# Minibinder substitutions against a C40 family peptidase

The target is a C40 family peptidase from Betaproteobacteria.

Target sequence: MPVLARAQSAPPADVPVAELDPNTHPSRRPPGDEVVMRSLSFLDTPYRYGGTSRATGLDCSALVQKVFAEAVGMQLPRTARAQAGAGKHVSRKALRPGDLVFFNTRHRAYSHVGIYLGNDRFVHAPSKGSVVRIEHLSVRYWSRRFNGARRLINPPTQLSAVSDQ

Starting minibinder sequence: EFDELARQMLAIADSASLESPNLDEQFRRFVRLFKRYLRLRREQGDSDARYRRLFNKFQALDKLYLRSLGIDASGFNLAESFGIYAPQ

The predicted pose of the binder on its target:
């Protein structure tokens, strides 16, 4: 393909990715980004109330458990309310990829949880009859129900506090 | 029904951009279709050439989507997070 045979062997969109970076990660990716990438792999997983299995379905807090276990080896509590007590409080304005976002969906604080992806978006397992999907915090339904965020990825494992996050 | 799956996937990939108002849904739909394509390919077989084309489009869409989240795509492995690997 001329992509790599053409100008140079650089990575045009039509070239297999293996030639772009055959060595995996010479430098470590920020842990929050690893959480985001892992969470995206769960898209379209069925929701199941009380579910803990990628194969048969997950509820909102089980998704968070699985993602953090797989991405960064972190074990989290089973329920959304217990997860809301973990890590450090984060204001809505300070959200970074990988932060947990909590909602009141049943007239109970911290009754629902998702993972912030960046740029107004989060991923979650929403409810019975649905699948893991991406939604926006600025959508009125979610913005009205937002009731907190938690950061589980500690600064010593993060890149600079400034922009990359 | 490989032709139809490929057609839908290519249409999504060719229309997606940072300015797309529905980029999240475009990404999600492409992933759904690619998983369906891979399941059918396992069951019925399909050419390596078509798989290579679709995989390359997926990789481009992955980079675009990560960029839309504000994530540096250097050293990207998002396809591997889905269990999807380069041909060869």
């Amino acid at each position: 393909m001329p992509v790599l045979a053409r100008a140079q062997s650089a990575p045009p969109a039509d070239v297999p990715v293996a030639e772009l970076d055959p060595n995996t990660h010479p430098s470590r990716r920020p842990p929050g980004d690893e959480v985001v990438m892992r969470s995206l792999s769960f898209l379209d997983t069925p929701y199941r109330y009380g579910g803990t299995s990628r194969a048969t379905g997950l509820d909102c807090s089980a998704l968070v458990q699985k993602v953090f276990a797989e991405a960064v080896g972190m074990q989290l509590p089973r329920t959304a309310r217990a997860q809301a007590g973990a890590g450090k409080h984060v204001s809505r304005k300070a959200l970074r990829p990988g932060d947990l976002v909590f909602f009141n969906t049943r007239h109970r604080a911290y009754s629902h949880v998702g993972i912030y992806l960046g740029n107004d978006r989060f991923v979650h397992a929403p409810s019975k009859g649905s699948v893991v999907r991406i939604e926006h915090l600025s959508v009125r339904y979610w913005s009205r129900r937002f009731n907190g965020a938690r950061r589980l990825i500690n600064p010593p494992t993060q890149l600079s506090a400034v922009s990359d996050q | 029904e490989f032709d139809e799956l490929a057609r839908q996937m290519l249409a999504i990939a060719d229309s997606a951009s940072l300015e797309s108002p529905n980029l999240d849904e475009q990404f999600r739909r492409f992933v759904r279709l690619f998983k369906r394509y891979l399941r059918l390919r396992r069951e019925q077989g399909d050419s390596d050439a078509r798989y290579r084309r679709l995989f390359n489009k997926f990789q481009a869409l992955d980079k675009l989507y990560l960029r839309s989240l504000g994530i540096d795509a250097s050293g990207f492995n998002l396809a591997e997070s889905f269990g999807i690997y380069a041909p060869q």

All structures and binding outcomes described here are computed predictions, not experimental measurements.

## Helices 2 and 4 and the neighboring loops

Round 1 substitutes R28E in the binder's helix 2 and F82W in helix 4. Under this pair, predicted affinity for the target goes up sharply. R28 forms a salt bridge with target D44, whereas E28, in a shifted pose, lies against target R133 and I134 and hydrogen bonds to the I134 backbone. F82 rests on target L40 and S41, while W82, whose indole offers a donor, bonds to the S41 backbone. Both new bonds plausibly help, but the credit cannot be divided. The variant becomes the running best.

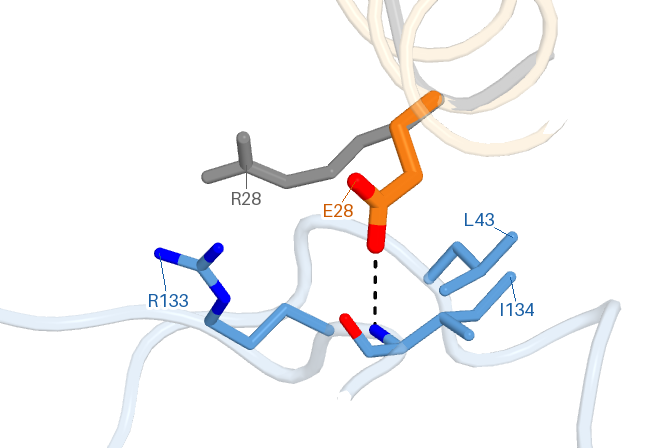
R28E near target L43, R133 and I134, with the old binder laid onto the new pose, the old side chain gray, the new one orange and target residues blue. These views use one predicted model apiece and draw its polar contacts as dashes; the description keeps to bonds found in a majority of the models.

Round 2 brings two loop substitutions, I71R and Y85F. Think of them as a large downgrade to predicted binding. Binder I71 nestles against target D33, V36 and M37, but R71 finds no lasting partner. Y85 only grazes target V3, while F85 meets target L43 in a different pose. Putting a charge on a largely nonpolar patch is a likely cost, although neither substitution is tested alone.

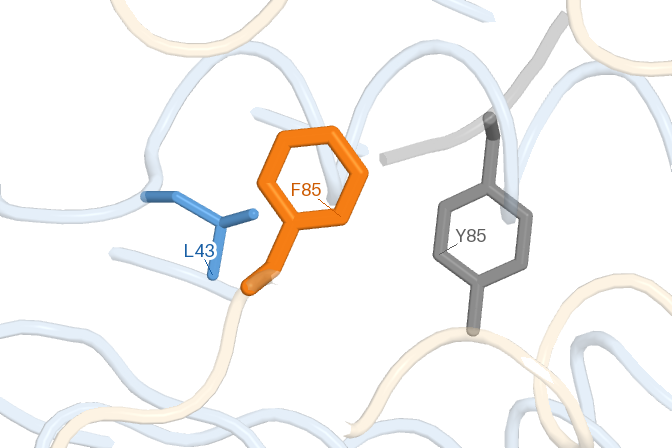
Y85F beside target L43, with the old binder laid onto the new pose.

Round 3 tries E80V in helix 4, which seems not to matter for predicted binding. E80 has no settled contact, and V80 reaches target L4. As the pose shifts, binder W82 gains target L40, but binder L78 leaves L40 and S41, and binder S74 loses its backbone hydrogen bond to target R29. Gains and losses may cancel, and E80 stays.

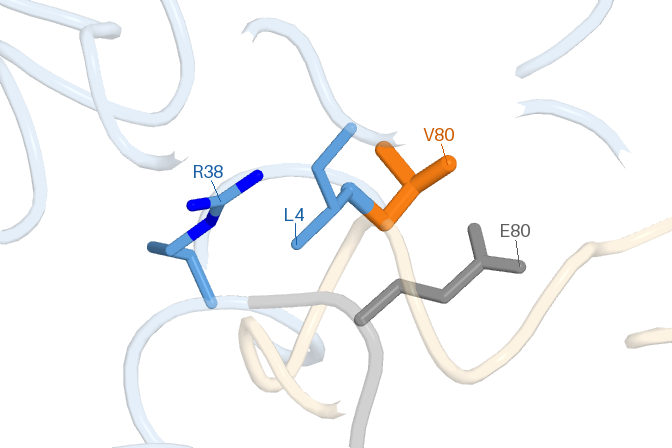
E80V with target L4 and R38, the old binder superposed on the new pose.

## Helices 3 and 4 around target L40

In round 4, the L69Y variant shows reduced binding in the prediction. L69, on binder helix 3, touches target L117, and the larger tyrosine also reaches V36, L40 and R121. The pose shifts, however: binder D24 loses its packing against target R121 and its hydrogen bond to H136, and binder S68 loses its backbone bond to target N119. The ring appears to win extra contact at the expense of well-placed polar bonds. L69 is retained.

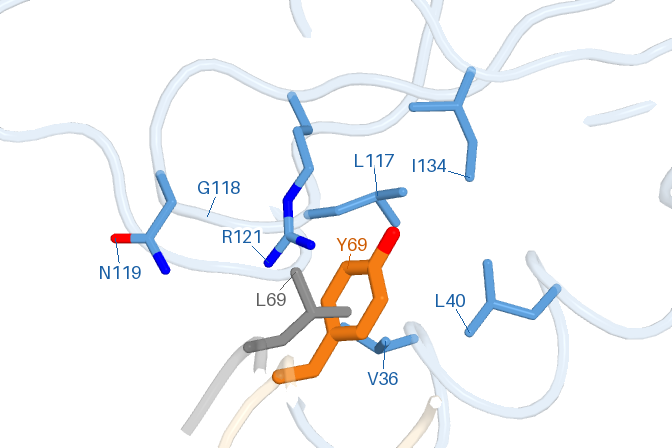
L69Y among target V36, L40, L117 and R121.

Round 5 combines W82N with G83V in the following loop. Computationally, this binder compares very unfavorably with the running best. W82 bonds to the backbone of target S41 and G83 has no regular partner, but the variant cannot be placed reliably, so its contacts are unknown. Asparagine may be too small to replace the indole, or valine may restrict a turn that glycine allows. Neither is kept.

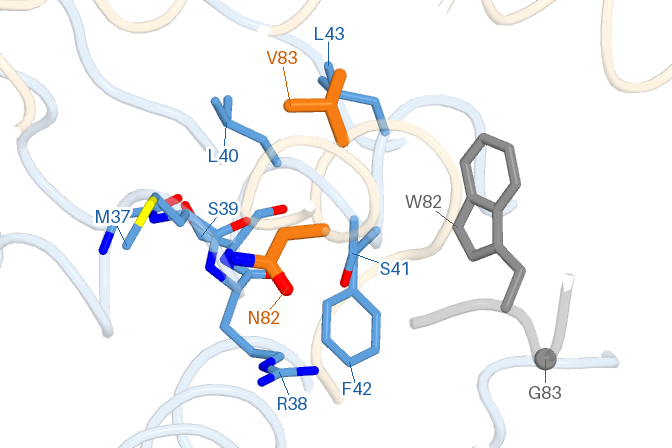
W82N and G83V beside target V36 through L43, with the variant laid onto the earlier design's pose.

Under L66I, the helix 3 substitution of round 6, predicted affinity holds steady. Leucine leans on target M37, and isoleucine covers both M37 and L40, with a shift that gives binder S68 a further hydrogen bond to target R121. This nonpolar surface seems to accept either isomer, and the running best keeps L66.

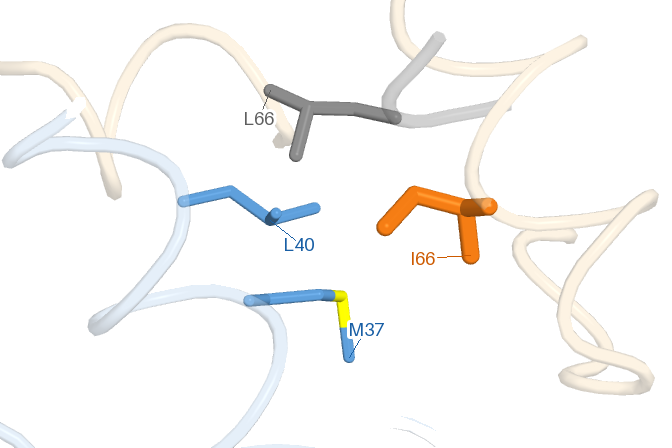
L66I against target M37 and L40.

## Around target L43, I134 and R29

Round 7 pairs E28Q and V31T on helix 2. Think of the pair as neutral for predicted binding. Q28 preserves the contact and backbone hydrogen bond with target I134, while exchanging target R133 for L43. V31 sits against L43, which the similarly sized but more polar threonine only brushes. The surviving bond may explain the tolerance. Neither substitution is carried forward.

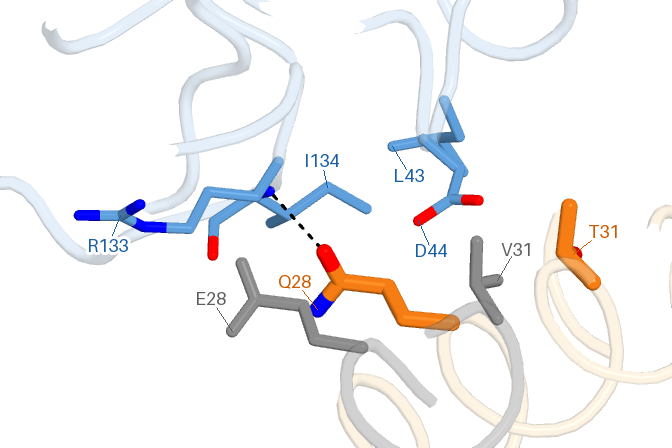
E28Q and V31T with target L43, D44, R133 and I134.

Round 8 introduces Y65N in helix 3 and L78R in helix 4, which together seem to make little difference to modelled binding. Y65 covers target L40 and I134, whereas N65 scarcely reaches L40 and R121. Position 78 moves from target L40 and S41 to M37, where arginine packs and bonds to the backbone. In the shifted pose, binder D24, E28 and F76 gain contacts while W82 loses its hydrogen bond. Compensation is possible, so Y65 is not shown to be dispensable. The running best stands.

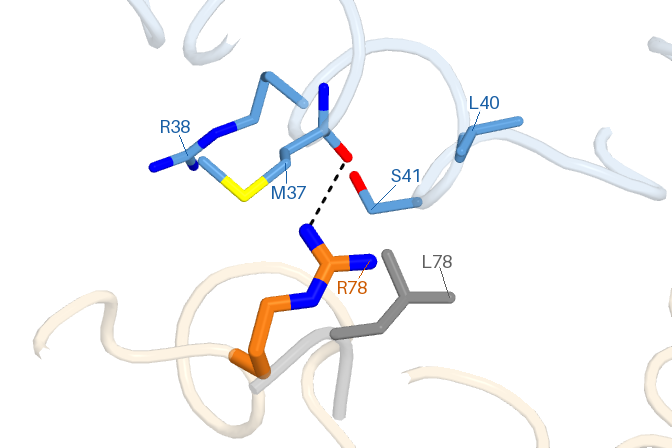
L78R beside target M37, R38, L40 and S41.

In round 9, the D72K variant shows essentially unchanged predicted binding. The binder's loop aspartate only skims target R29, and lysine makes no persistent contact. Although the pose shifts, the site is probably too peripheral for a charge reversal to count. D72 remains.

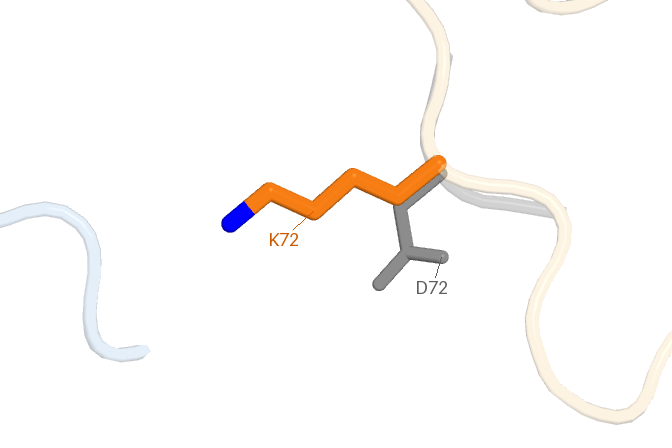
D72K, with no target residue close enough to be drawn.

Round 10 takes E28Q alone. Computationally, this binder performs comparably to the running best. Glutamine again trades target R133 for L43 and holds on to I134 and its backbone. Amide and carboxylate can both accept a hydrogen bond at the same reach, which suggests that geometry matters more here than negative charge. E28 is kept.

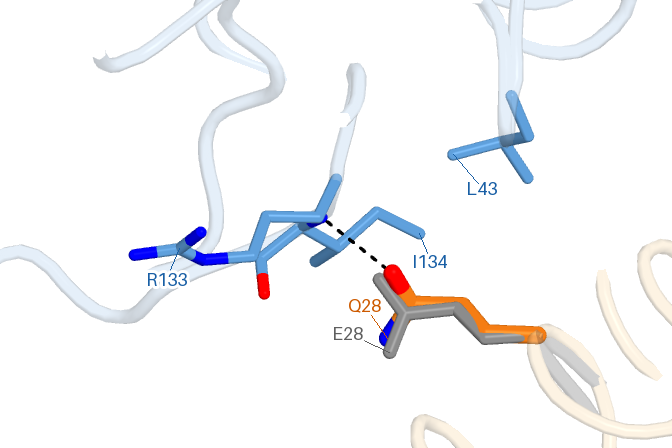
E28Q with target L43, R133 and I134.

## The face of helix 2 and its surroundings

Round 11 makes F27A in helix 2 and Y85E in the binder's tail. Under these substitutions, predicted affinity goes up. F27 lies on target L40 and L43 and Y85 grazes target V3, yet neither replacement keeps a stable contact. The pose shifts, bringing binder D24 against target I134, while L78 loses its packing and W82 its bond to target S41. These contacts do not readily explain the gain, though removing a bulky ring might let helix 2 settle differently. Both substitutions enter the running best.

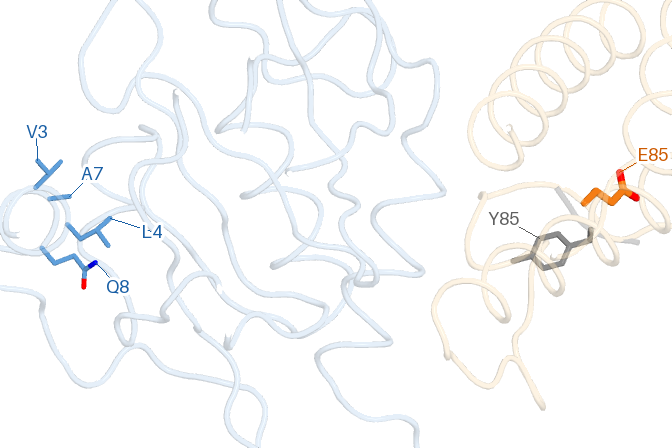
Y85E near target V3, L4, A7 and Q8.

Round 12 joins D24G with E28R. Think of this as a severe downgrade to expected binding. Binder D24 forms a salt bridge with target R121, bonds to H136 and touches I134, while E28 holds the I134 backbone. The variant has no dependable pose from which to read contacts. Glycine lacks a side chain and arginine's side chain cannot accept a hydrogen bond, so two neighboring anchors are probably lost together. The pair is set aside.

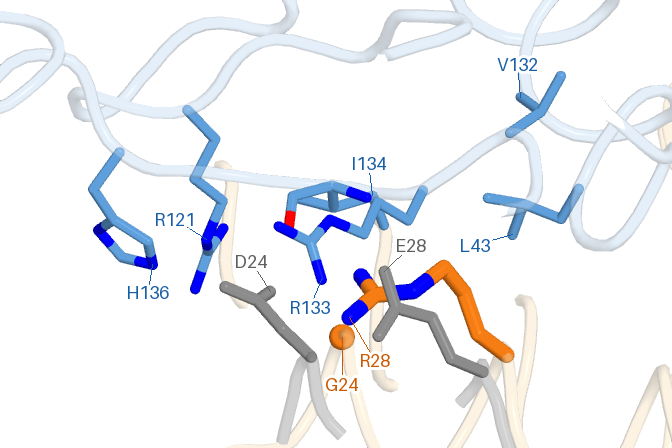
D24G and E28R near target R121, R133, I134 and H136, with the variant laid onto the earlier design's pose.

Round 13 tries V31M, which seems to hurt predicted binding badly. Both side chains rest on target L43. Binder E28 gains L43, R32 gains a salt bridge to target D44, and K35 trades D44 for a bond to the target's S41 backbone, while binder I71 loses target M37. These exchanges do not account for so large a drop, although a long, flexible methionine may fit less well than a compact, branched residue. V31 stays.

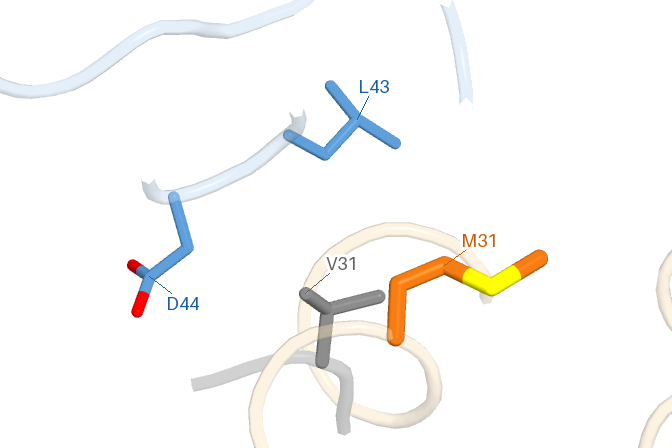
V31M beside target L43 and D44.

In round 14, the E28W variant shows greatly reduced binding in the prediction. Tryptophan gives up glutamate's contacts with target R133 and I134, including the backbone bond, and makes only glancing contact with target D44 and V131. Binder D24 also comes away from I134. Given that glutamine is tolerated, the site appears to favor a slender hydrogen bond acceptor. The running best retains E28.

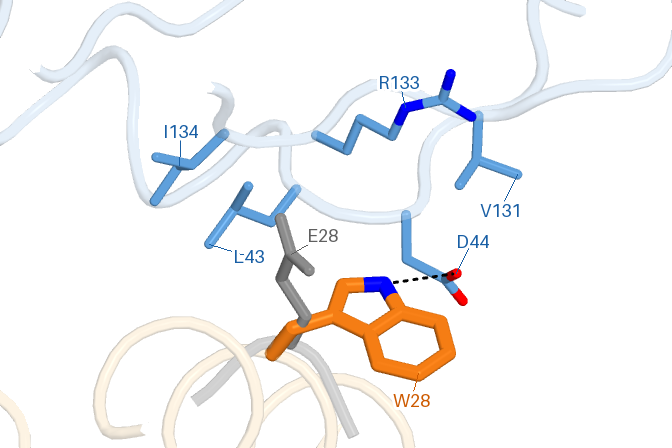
E28W among target D44, V131, R133 and I134.

## Helix 3 beside target L40

Round 15 makes D62T in helix 3. Computationally, this binder compares favorably with the running best. D62 has no consistent contact, and T62 just reaches target L40. Elsewhere, binder E28 gains target L43, binder K35 moves from target D44 to the S41 backbone, and binder I71 exchanges target M37 for P97. The direct contact is so light that the benefit may instead come from removing a charge beside a nonpolar surface. T62 is carried forward.

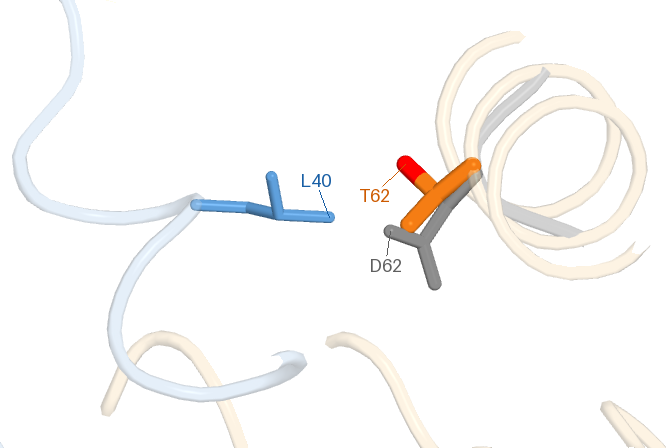
D62T near target L40, with the old binder laid onto the new pose.

## The interface as a whole

The best design overall comes from round 15 and carries F27A, R28E, D62T, F82W and Y85E. It is predicted to bind far better than the start, with a confidently modelled interface.

Its sequence: EFDELARQMLAIADSASLESPNLDEQAERFVRLFKRYLRLRREQGDSDARYRRLFNKFQALTKLYLRSLGIDASGFNLAESWGIEAPQ

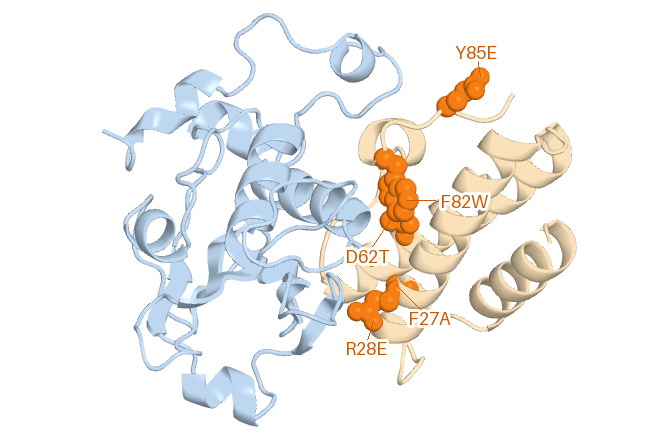
The whole final complex, with the target pale blue, the binder pale orange and side chains that differ from the start as orange spheres.

The predictions favor polar anchors on binder helix 2, facing the target's strands: aspartate at 24 for target R121 and H136, and glutamate or glutamine at 28 for the I134 backbone. Further along, a compact residue at binder position 31 suits target L43, with binder R32 pairing with target D44 and K35 bonding to nearby target backbone.

They also favor nonpolar cover over target V36, M37, L40 and L117, supplied by binder Y65, leucine or isoleucine at 66, L69, I71 and F76, with W82 against target S41. Backbone hydrogen bonds from binder S68, S74, G75 and S81 complete the interface. Threonine is preferred to aspartate at 62, while A27 and E85 are supported only as a pair.

On the binder, the predictions argue against tryptophan at 28, methionine at 31 and tyrosine at 69, and against the pairs I71R with Y85F, W82N with G83V, and D24G with E28R. Added bulk that disturbs the hydrogen bonds to the target's strands is best avoided, even when it touches more of the target.